A binder at this site faces a chemically mixed surface. Exposed methionine, isoleucine and aromatic side chains lie among serines, threonines and charged groups, spread over strands, loops and a helical stretch. The problem is to cover the greasy parts while giving the polar atoms partners to replace the water they lose.

The target is a GFA family protein from an unclassified member of the Porticoccaceae: MLGSCLCGQIKYEVACFDPEISNCHCAMCRKFHGAAFATYGKVQRQDFRWLQGQALILTYQSSITAERGFCRCCGSSLYYKFVGQDDQISIAIGTLDEEPSRSVDNSIFCSSKPLWSVCNTDIPEYQEWRNPA

The binder is a nanobody, which starts as: QVQLQESGGGLVQAGGSLRLSCVASGRYSGSGERVWFRQAPGKERKFVAAISEETKILAESVKGRFTISRDNAKNTVHLQMNSLKPEDTAVYYCHSYDRSTIKDYWGKGTQVTVSS

Predicted structure:
Amino acid sequence: MLGSCLCGQIKYEVACFDPEISNCHCAMCRKFHGAAFATYGKVQRQDFRWLQGQALILTYQSSITAERGFCRCCGSSLYYKFVGQDDQISIAIGTLDEEPSRSVDNSIFCSSKPLWSVCNTDIPEYQEWRNPA
Amino acid sequence: QVQLQESGGGLVQAGGSLRLSCVASGRYSGSGERVWFRQAPGKERKFVAAISEETKILAESVKGRFTISRDNAKNTVHLQMNSLKPEDTAVYYCHSYDRSTIKDYWGKGTQVTVSS
């Protein structure tokens, strides 16, 4: 599956997503994407590669443990990852150029849903993380 | 709102150990990020350790001596401090960043004093 930023200068490839693609309604995701929620799929290191334009990625450390990447040229939000966890990355599904093999499986951080958005209730919902630790 | 309370500080001799605890109350931020900072007299607050859902980060100056862990059932994060040195003397602060509201919460701090 191929993906790219809005301007097309950054391109990547995903072989497969881990199970459970999620809609995240937390305030960080909403502000980073300017949207009611963000859709992320987790990808293992061996299943992901940058094809072009990696040097155009700017990063924002949104907390001590979280890093978010976006295109410096067009602003497309591409990924988030946890600092110190280099074996996986969460891809913003909206940046795919091809349909993923699976649909959204659940919604997380539903306790932070904005009142102005209309939400699908046919999938599992979690108040915060899927597996509260 | 999230309220944070540190405990476990005190006076200890060099080479000793202390275990700090940070209990969160109010909204459940125990599954989110929890961070320890420390501030020595007259110096700026410095990062010590962080724990989140999927990662732990330790400052280079404390790697191998400190560990961070969480007990989600009690909304508590622990900082185990071993092989303490006088330069570890500081007020230790617990911090939580609430990704649901984008607000910072700080505890009042706990004093750690390491004598030679």

Residues are numbered sequentially along each chain, without an antibody numbering scheme. All structures and binding effects here are model predictions, and experiments might show something different. Each step mutates the best design so far, called the reference, and is compared with it.

In the binder's CDR3, R99 lies against the target's C26, M28, F109 and W129, makes backbone hydrogen bonds with A27 and M28, and sits near the like-charged R68. Does R99→A compromise recognition of the target?

Yes, predicted recognition is severely compromised, and the reference stays. The variant has no reliable modelled position on the target. Alanine can still offer backbone hydrogen bonds, so the loss probably comes from removing the long side chain that reaches among those sulfur-bearing and aromatic residues.

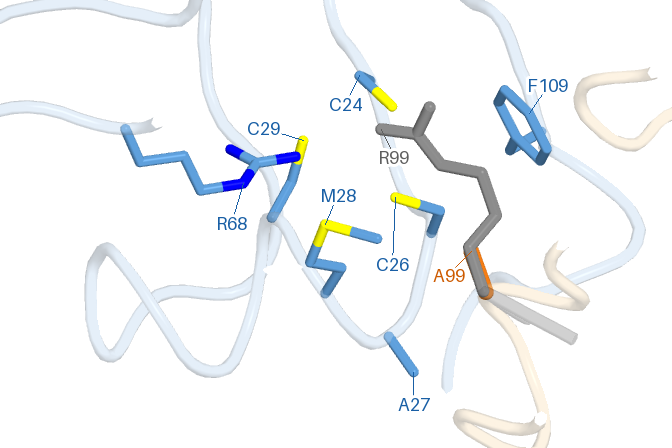
R99→A beside the target's C26, M28, R68 and F109, with the old side chain in gray, the new one in orange and target residues in blue. Dashes in these pictures mark polar contacts in a single prediction; the text follows the consensus of the predictions, so the two can differ.

The binder's S31, in CDR1, hydrogen-bonds to the target's E128 and, through its backbone, to W129. In CDR2, S52 touches the target's T65, and I57 touches T65 and V83. Do S31→A, S52→G and I57→F together give better affinity than the reference has?

No, predicted affinity is far poorer, and all three are dropped. The complex cannot be modelled with confidence. Lost hydroxyls, a looser backbone or a ring too bulky for the space beside V83 could each be responsible.

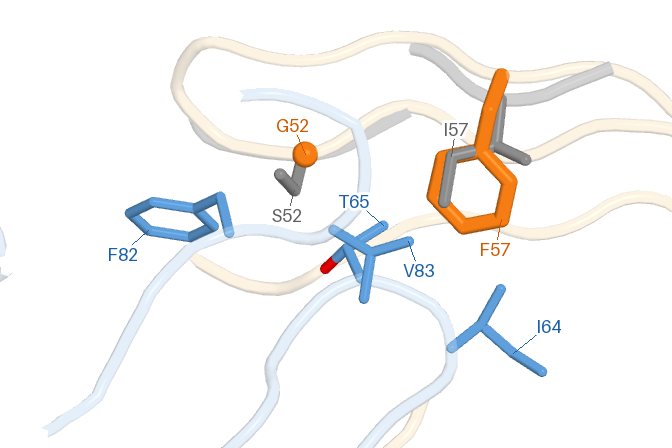
I57→F and S52→G near the target's I64, T65, F82 and V83, with the variant overlaid on the earlier design.

The binder's Y97 rests against the target's M28, which R99 also touches along with C26, F109 and W129. Is the interaction likely to be reinforced by Y97→Q with R99→I?

No, it is likely undermined, and the reference stands. Q97 still meets the target's M28. I99 keeps M28, F109, W129 and the backbone bond to A27, but loses C26 and the backbone bond to M28. A branched hydrocarbon seems to do only part of arginine's job, although the glutamine may share the blame.

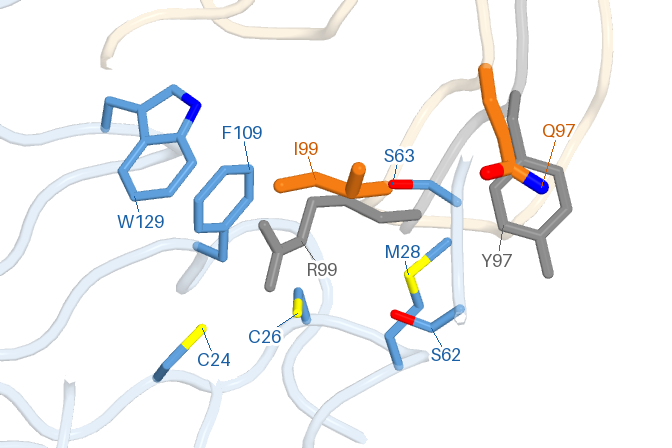
R99→I and Y97→Q among the target's C26, M28, S63, F109 and W129.

The binder's E53 lies against the target's W129, and its S100 hydrogen-bonds to the target's S112. Is there reason to worry that E53→I with S100→Q might wreck binding?

No, the pair should enhance binding, and this variant becomes the reference. I53 touches the target's F82 as well as W129. Q100 keeps the bond to S112, adds bonds to S111 and E128, and leans on F109, while the binder's Y97 picks up the target's S63. Isoleucine plausibly suits aromatic neighbours better than a carboxylate does, and glutamine reaches farther than serine, but their contributions cannot be separated.

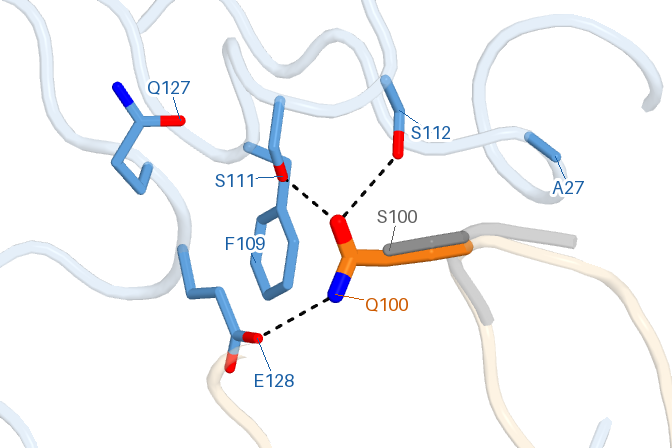
S100→Q near the target's F109, S111, S112 and E128.

The binder's S52 and T55 both now touch the target's T65 and F82, and T55 hydrogen-bonds to the backbone of V83. R99 has added a hydrogen bond to the target's Y80. Does binding survive S52→F, T55→I and R99→F intact?

No, it is predicted to weaken greatly, so none is kept. F52 retains the serine's neighbours, but I55 loses T65 and the V83 bond, touching F82 and Q85 instead. F99 gives up C26, Y80, W129 and the backbone bond to M28. Elsewhere the binder's A50 reaches the target's I64, but I53 and E54 leave F82, and E54 loses its salt bridge to K42. The added hydrophobic bulk seems to cost polar bonds and shift CDR2.

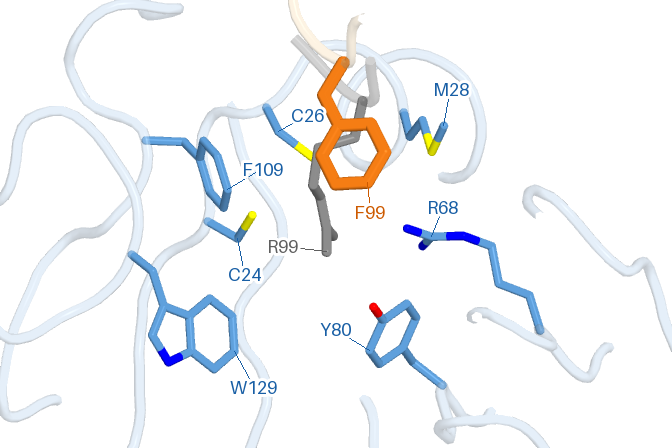
R99→F among the target's C26, M28, R68, Y80, F109 and W129.

The binder's Y97 currently touches the target's M28 and S63. Does Y97→I compromise recognition?

No, predicted recognition is about the same, and the reference is unchanged. I97 keeps M28 and lets go of S63. This suggests that the ring and hydroxyl are dispensable as long as something covers the methionine.

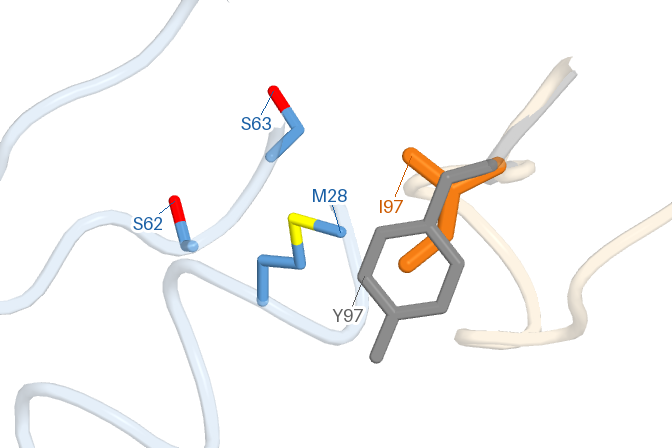
Y97→I beside the target's M28, S62 and S63.

In CDR1, the binder's Y28 only grazes the target's E128. Does Y28→V give better affinity than the reference has?

Yes, predicted affinity is better, and the mutation is carried forward. V28 makes no consistent contact with the target, so contacts do not explain the gain. An effect on the shape of the loop is one possibility.

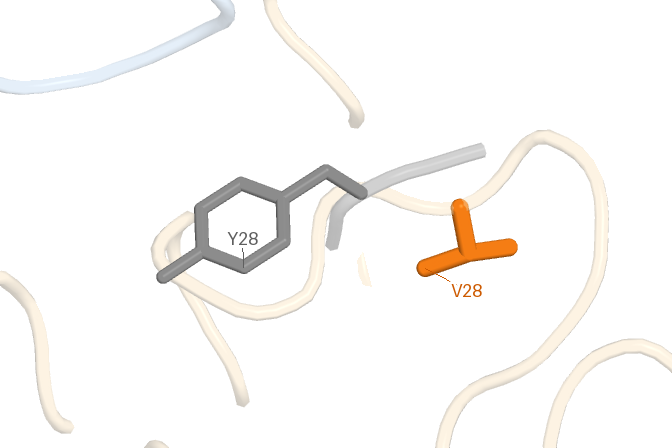
Y28→V, with the old binder overlaid on the new pose and no target residue near enough to be drawn.

The binder's S52 sits against the target's T65 and F82, while its I102, in CDR3, covers the target's A27, M28 and K31. Is the interaction likely to be reinforced by S52→Y with I102→L?

No, it is likely undermined badly, and both are discarded. L102 keeps the same neighbours, whereas Y52 loses T65. The binder's E33 also loses its hold on the target's I64, and I53 leaves F82. As with phenylalanine earlier, a ring at 52 may crowd this region, though neither ring is tested alone.

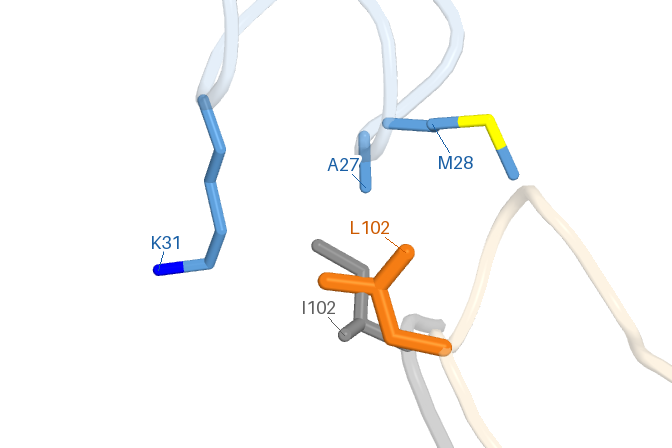
I102→L against the target's A27, M28 and K31.

The binder's I51 just brushes the target's T65, I53 touches F82, W129 and P132, and I102 lies over A27, M28 and K31. Should we worry about combining I51→N, I53→V and I102→Y?

Yes, binding is predicted to worsen sharply, and the reference holds. No trustworthy arrangement of the complex emerges. Asparagine might unsettle CDR2, valine might fall short of the aromatic rings, or tyrosine might be too large for its patch.

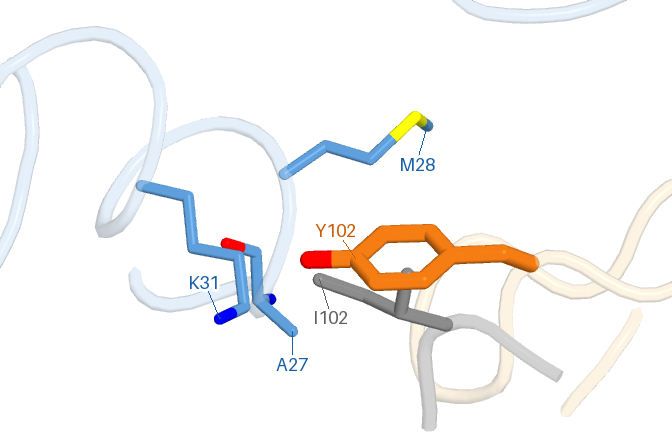
I102→Y beside the target's A27, M28 and K31.

The binder's S29 hydrogen-bonds to the target's E128, which G32 only skims, and I102 remains on the target's A27, M28 and K31. Does binding survive S29→E, G32→R and I102→T intact?

No, predicted binding is much weaker, with the binder's placement uncertain, and the set is dropped. Glutamate could repel the target's E128, replacing glycine could strain CDR1, and threonine offers less hydrophobic cover. This step cannot tell those effects apart.

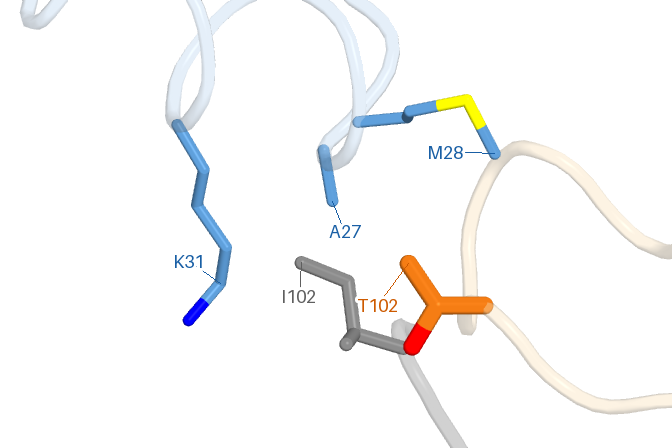
I102→T next to the target's A27, M28 and K31.

The binder's R99 reaches among the target's C26, M28, Y80, F109 and W129, hydrogen-bonding to Y80 despite the nearby positive R68. Does R99→Y alone compromise recognition?

Yes, modelled recognition suffers heavily, so arginine stays. The variant finds no dependable binding position. Tyrosine is large and can donate a hydrogen bond, but its rigid ring probably cannot follow the path of a slender, flexible chain.

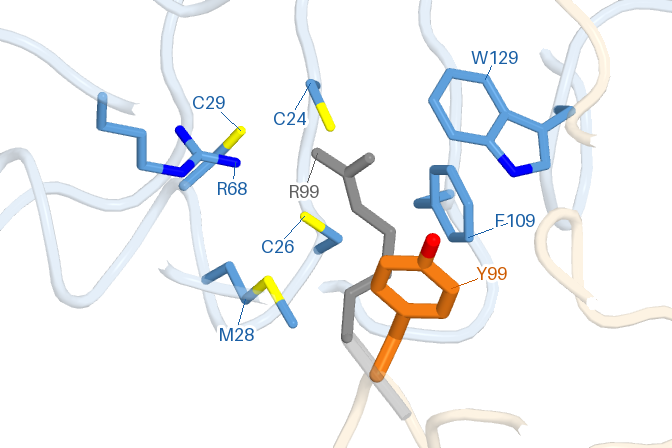
R99→Y among the target's C26, M28, R68, F109 and W129.

The binder's E33, in CDR1, hydrogen-bonds to the side chains of the target's S63 and T65 and to the backbone of I64 and T65, while resting against those last two residues. Does E33→S give better affinity than the reference has?

No, predicted affinity is far poorer, and glutamate is retained. How the variant would sit on the target is unclear. A carboxylate can accept hydrogen bonds from several directions at once, and serine's short side chain probably cannot span this loop.

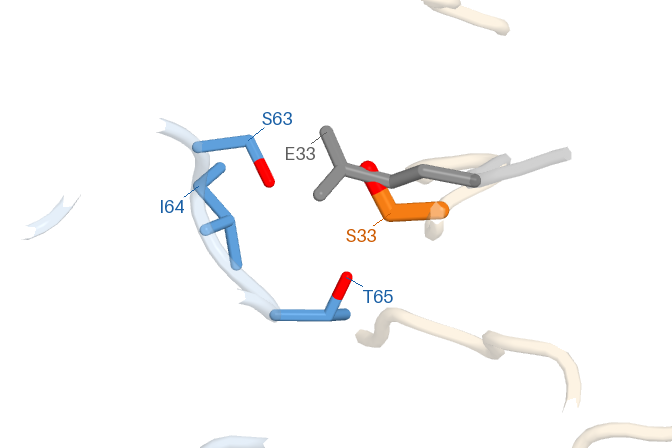
E33→S near the target's S63, I64 and T65, with the variant overlaid on the earlier design.

The binder's S52 touches the target's T65 and F82, and Y97 touches M28 and S63. Q100 leans on the target's F109 and bonds to S111, S112 and E128. Is the interaction likely to be reinforced by S52→D, Y97→L and Q100→G?

Yes, it is likely reinforced, and all three enter the reference. D52 keeps its neighbours and adds a hydrogen bond to the target's T65, while L97 preserves tyrosine's contacts. G100 trades the side-chain interactions for backbone bonds to the target's A27 and S112. Aspartate may suit the threonine hydroxyl, and glycine may let CDR3 settle closer, but the gain belongs to the set. Glutamine's bonds are apparently replaceable.

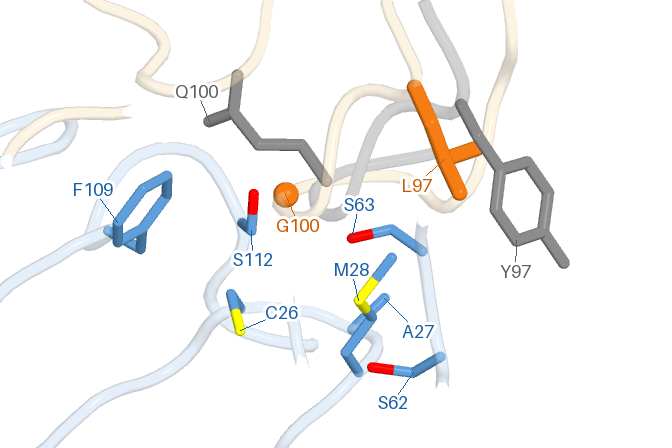
Q100→G and Y97→L near the target's A27, M28, S63, F109 and S112.

The binder's T55 touches the target's T65 and F82 and hydrogen-bonds to the backbone of V83. Is T55→N a cause for worry?

Yes, binding is predicted to worsen, and threonine stays. N55 keeps F82 and the V83 bond but loses T65. Isoleucine at this position also lost T65, along with the bond, so threonine's compact pairing of methyl and hydroxyl may be what serves both needs.

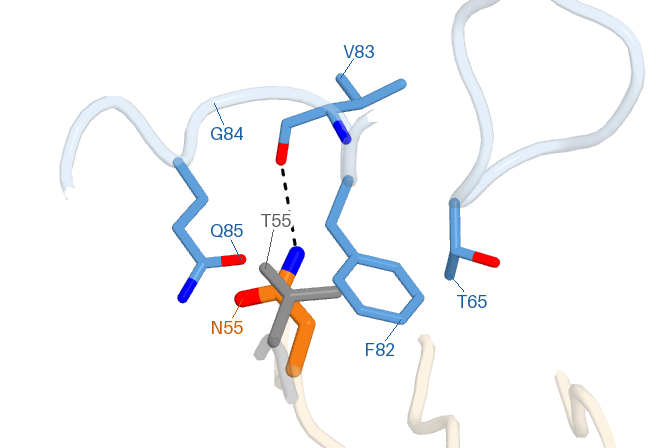
T55→N among the target's T65, F82, V83 and Q85.

The binder's R99 still lies among the target's C26, M28, Y80, F109 and W129, close to R68, and G100 bonds through its backbone to A27 and S112. Does binding survive R99→D with G100→M intact?

No, it is predicted to weaken drastically, and neither is kept. The complex has no convincing modelled arrangement. Although aspartate could in principle attract the target's R68, it is short and poorly suited to the hydrophobic surroundings. Methionine may also disturb the neighbouring backbone bonds.

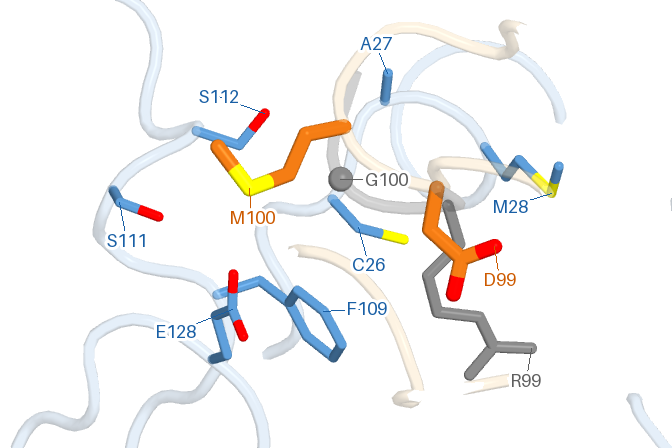
R99→D and G100→M near the target's A27, M28, F109 and S112.

The best design overall carries Y28→V, S52→D, E53→I, Y97→L and S100→G, the last by way of glutamine. It has a confidently modelled interface and is predicted to bind far better than the starting nanobody.

Its sequence is: QVQLQESGGGLVQAGGSLRLSCVASGRVSGSGERVWFRQAPGKERKFVAAIDIETKILAESVKGRFTISRDNAKNTVHLQMNSLKPEDTAVYYCHSLDRGTIKDYWGKGTQVTVSS

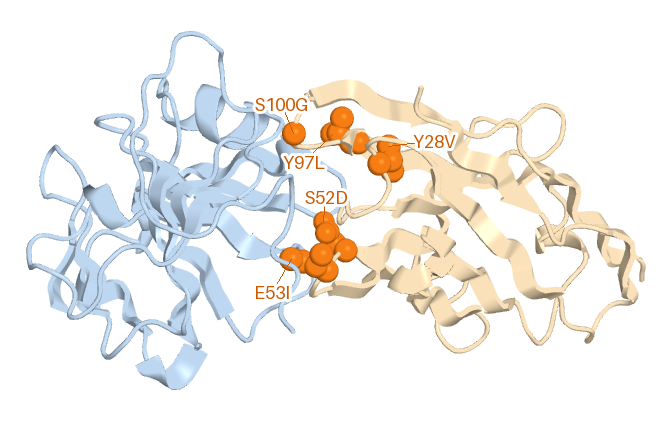
The final complex, with the target in pale blue, the binder in pale orange and the side chains that differ from the start as orange spheres.

What, then, does this target want from a binder? Above all, the predictions favor arginine at binder position 99, reaching among the target's M28, Y80, F109 and W129, and glutamate at 33, bonding to the stretch from S63 to T65. Single replacements at either position are very costly.

Around the target's T65 and F82, they favor threonine at binder position 55 and a small polar residue such as aspartate at 52, with isoleucine at 53 meeting F82 and W129, and E54 paired with the target's K42. Over the target's M28, an aliphatic residue suffices at binder position 97 and isoleucine remains the choice at 102, beside a glycine at 100 that bonds through its backbone. Valine is preferred to tyrosine at binder position 28, for reasons the contacts leave open. The support for 52, 53, 100 and 102 comes only from combined mutations.

The predictions argue against shortening the side chains at binder positions 33 and 99, against a ring at 99 and, less certainly, against one at 52. Hydrophobic cover appears useful here only when it leaves the surrounding hydrogen bonds in place.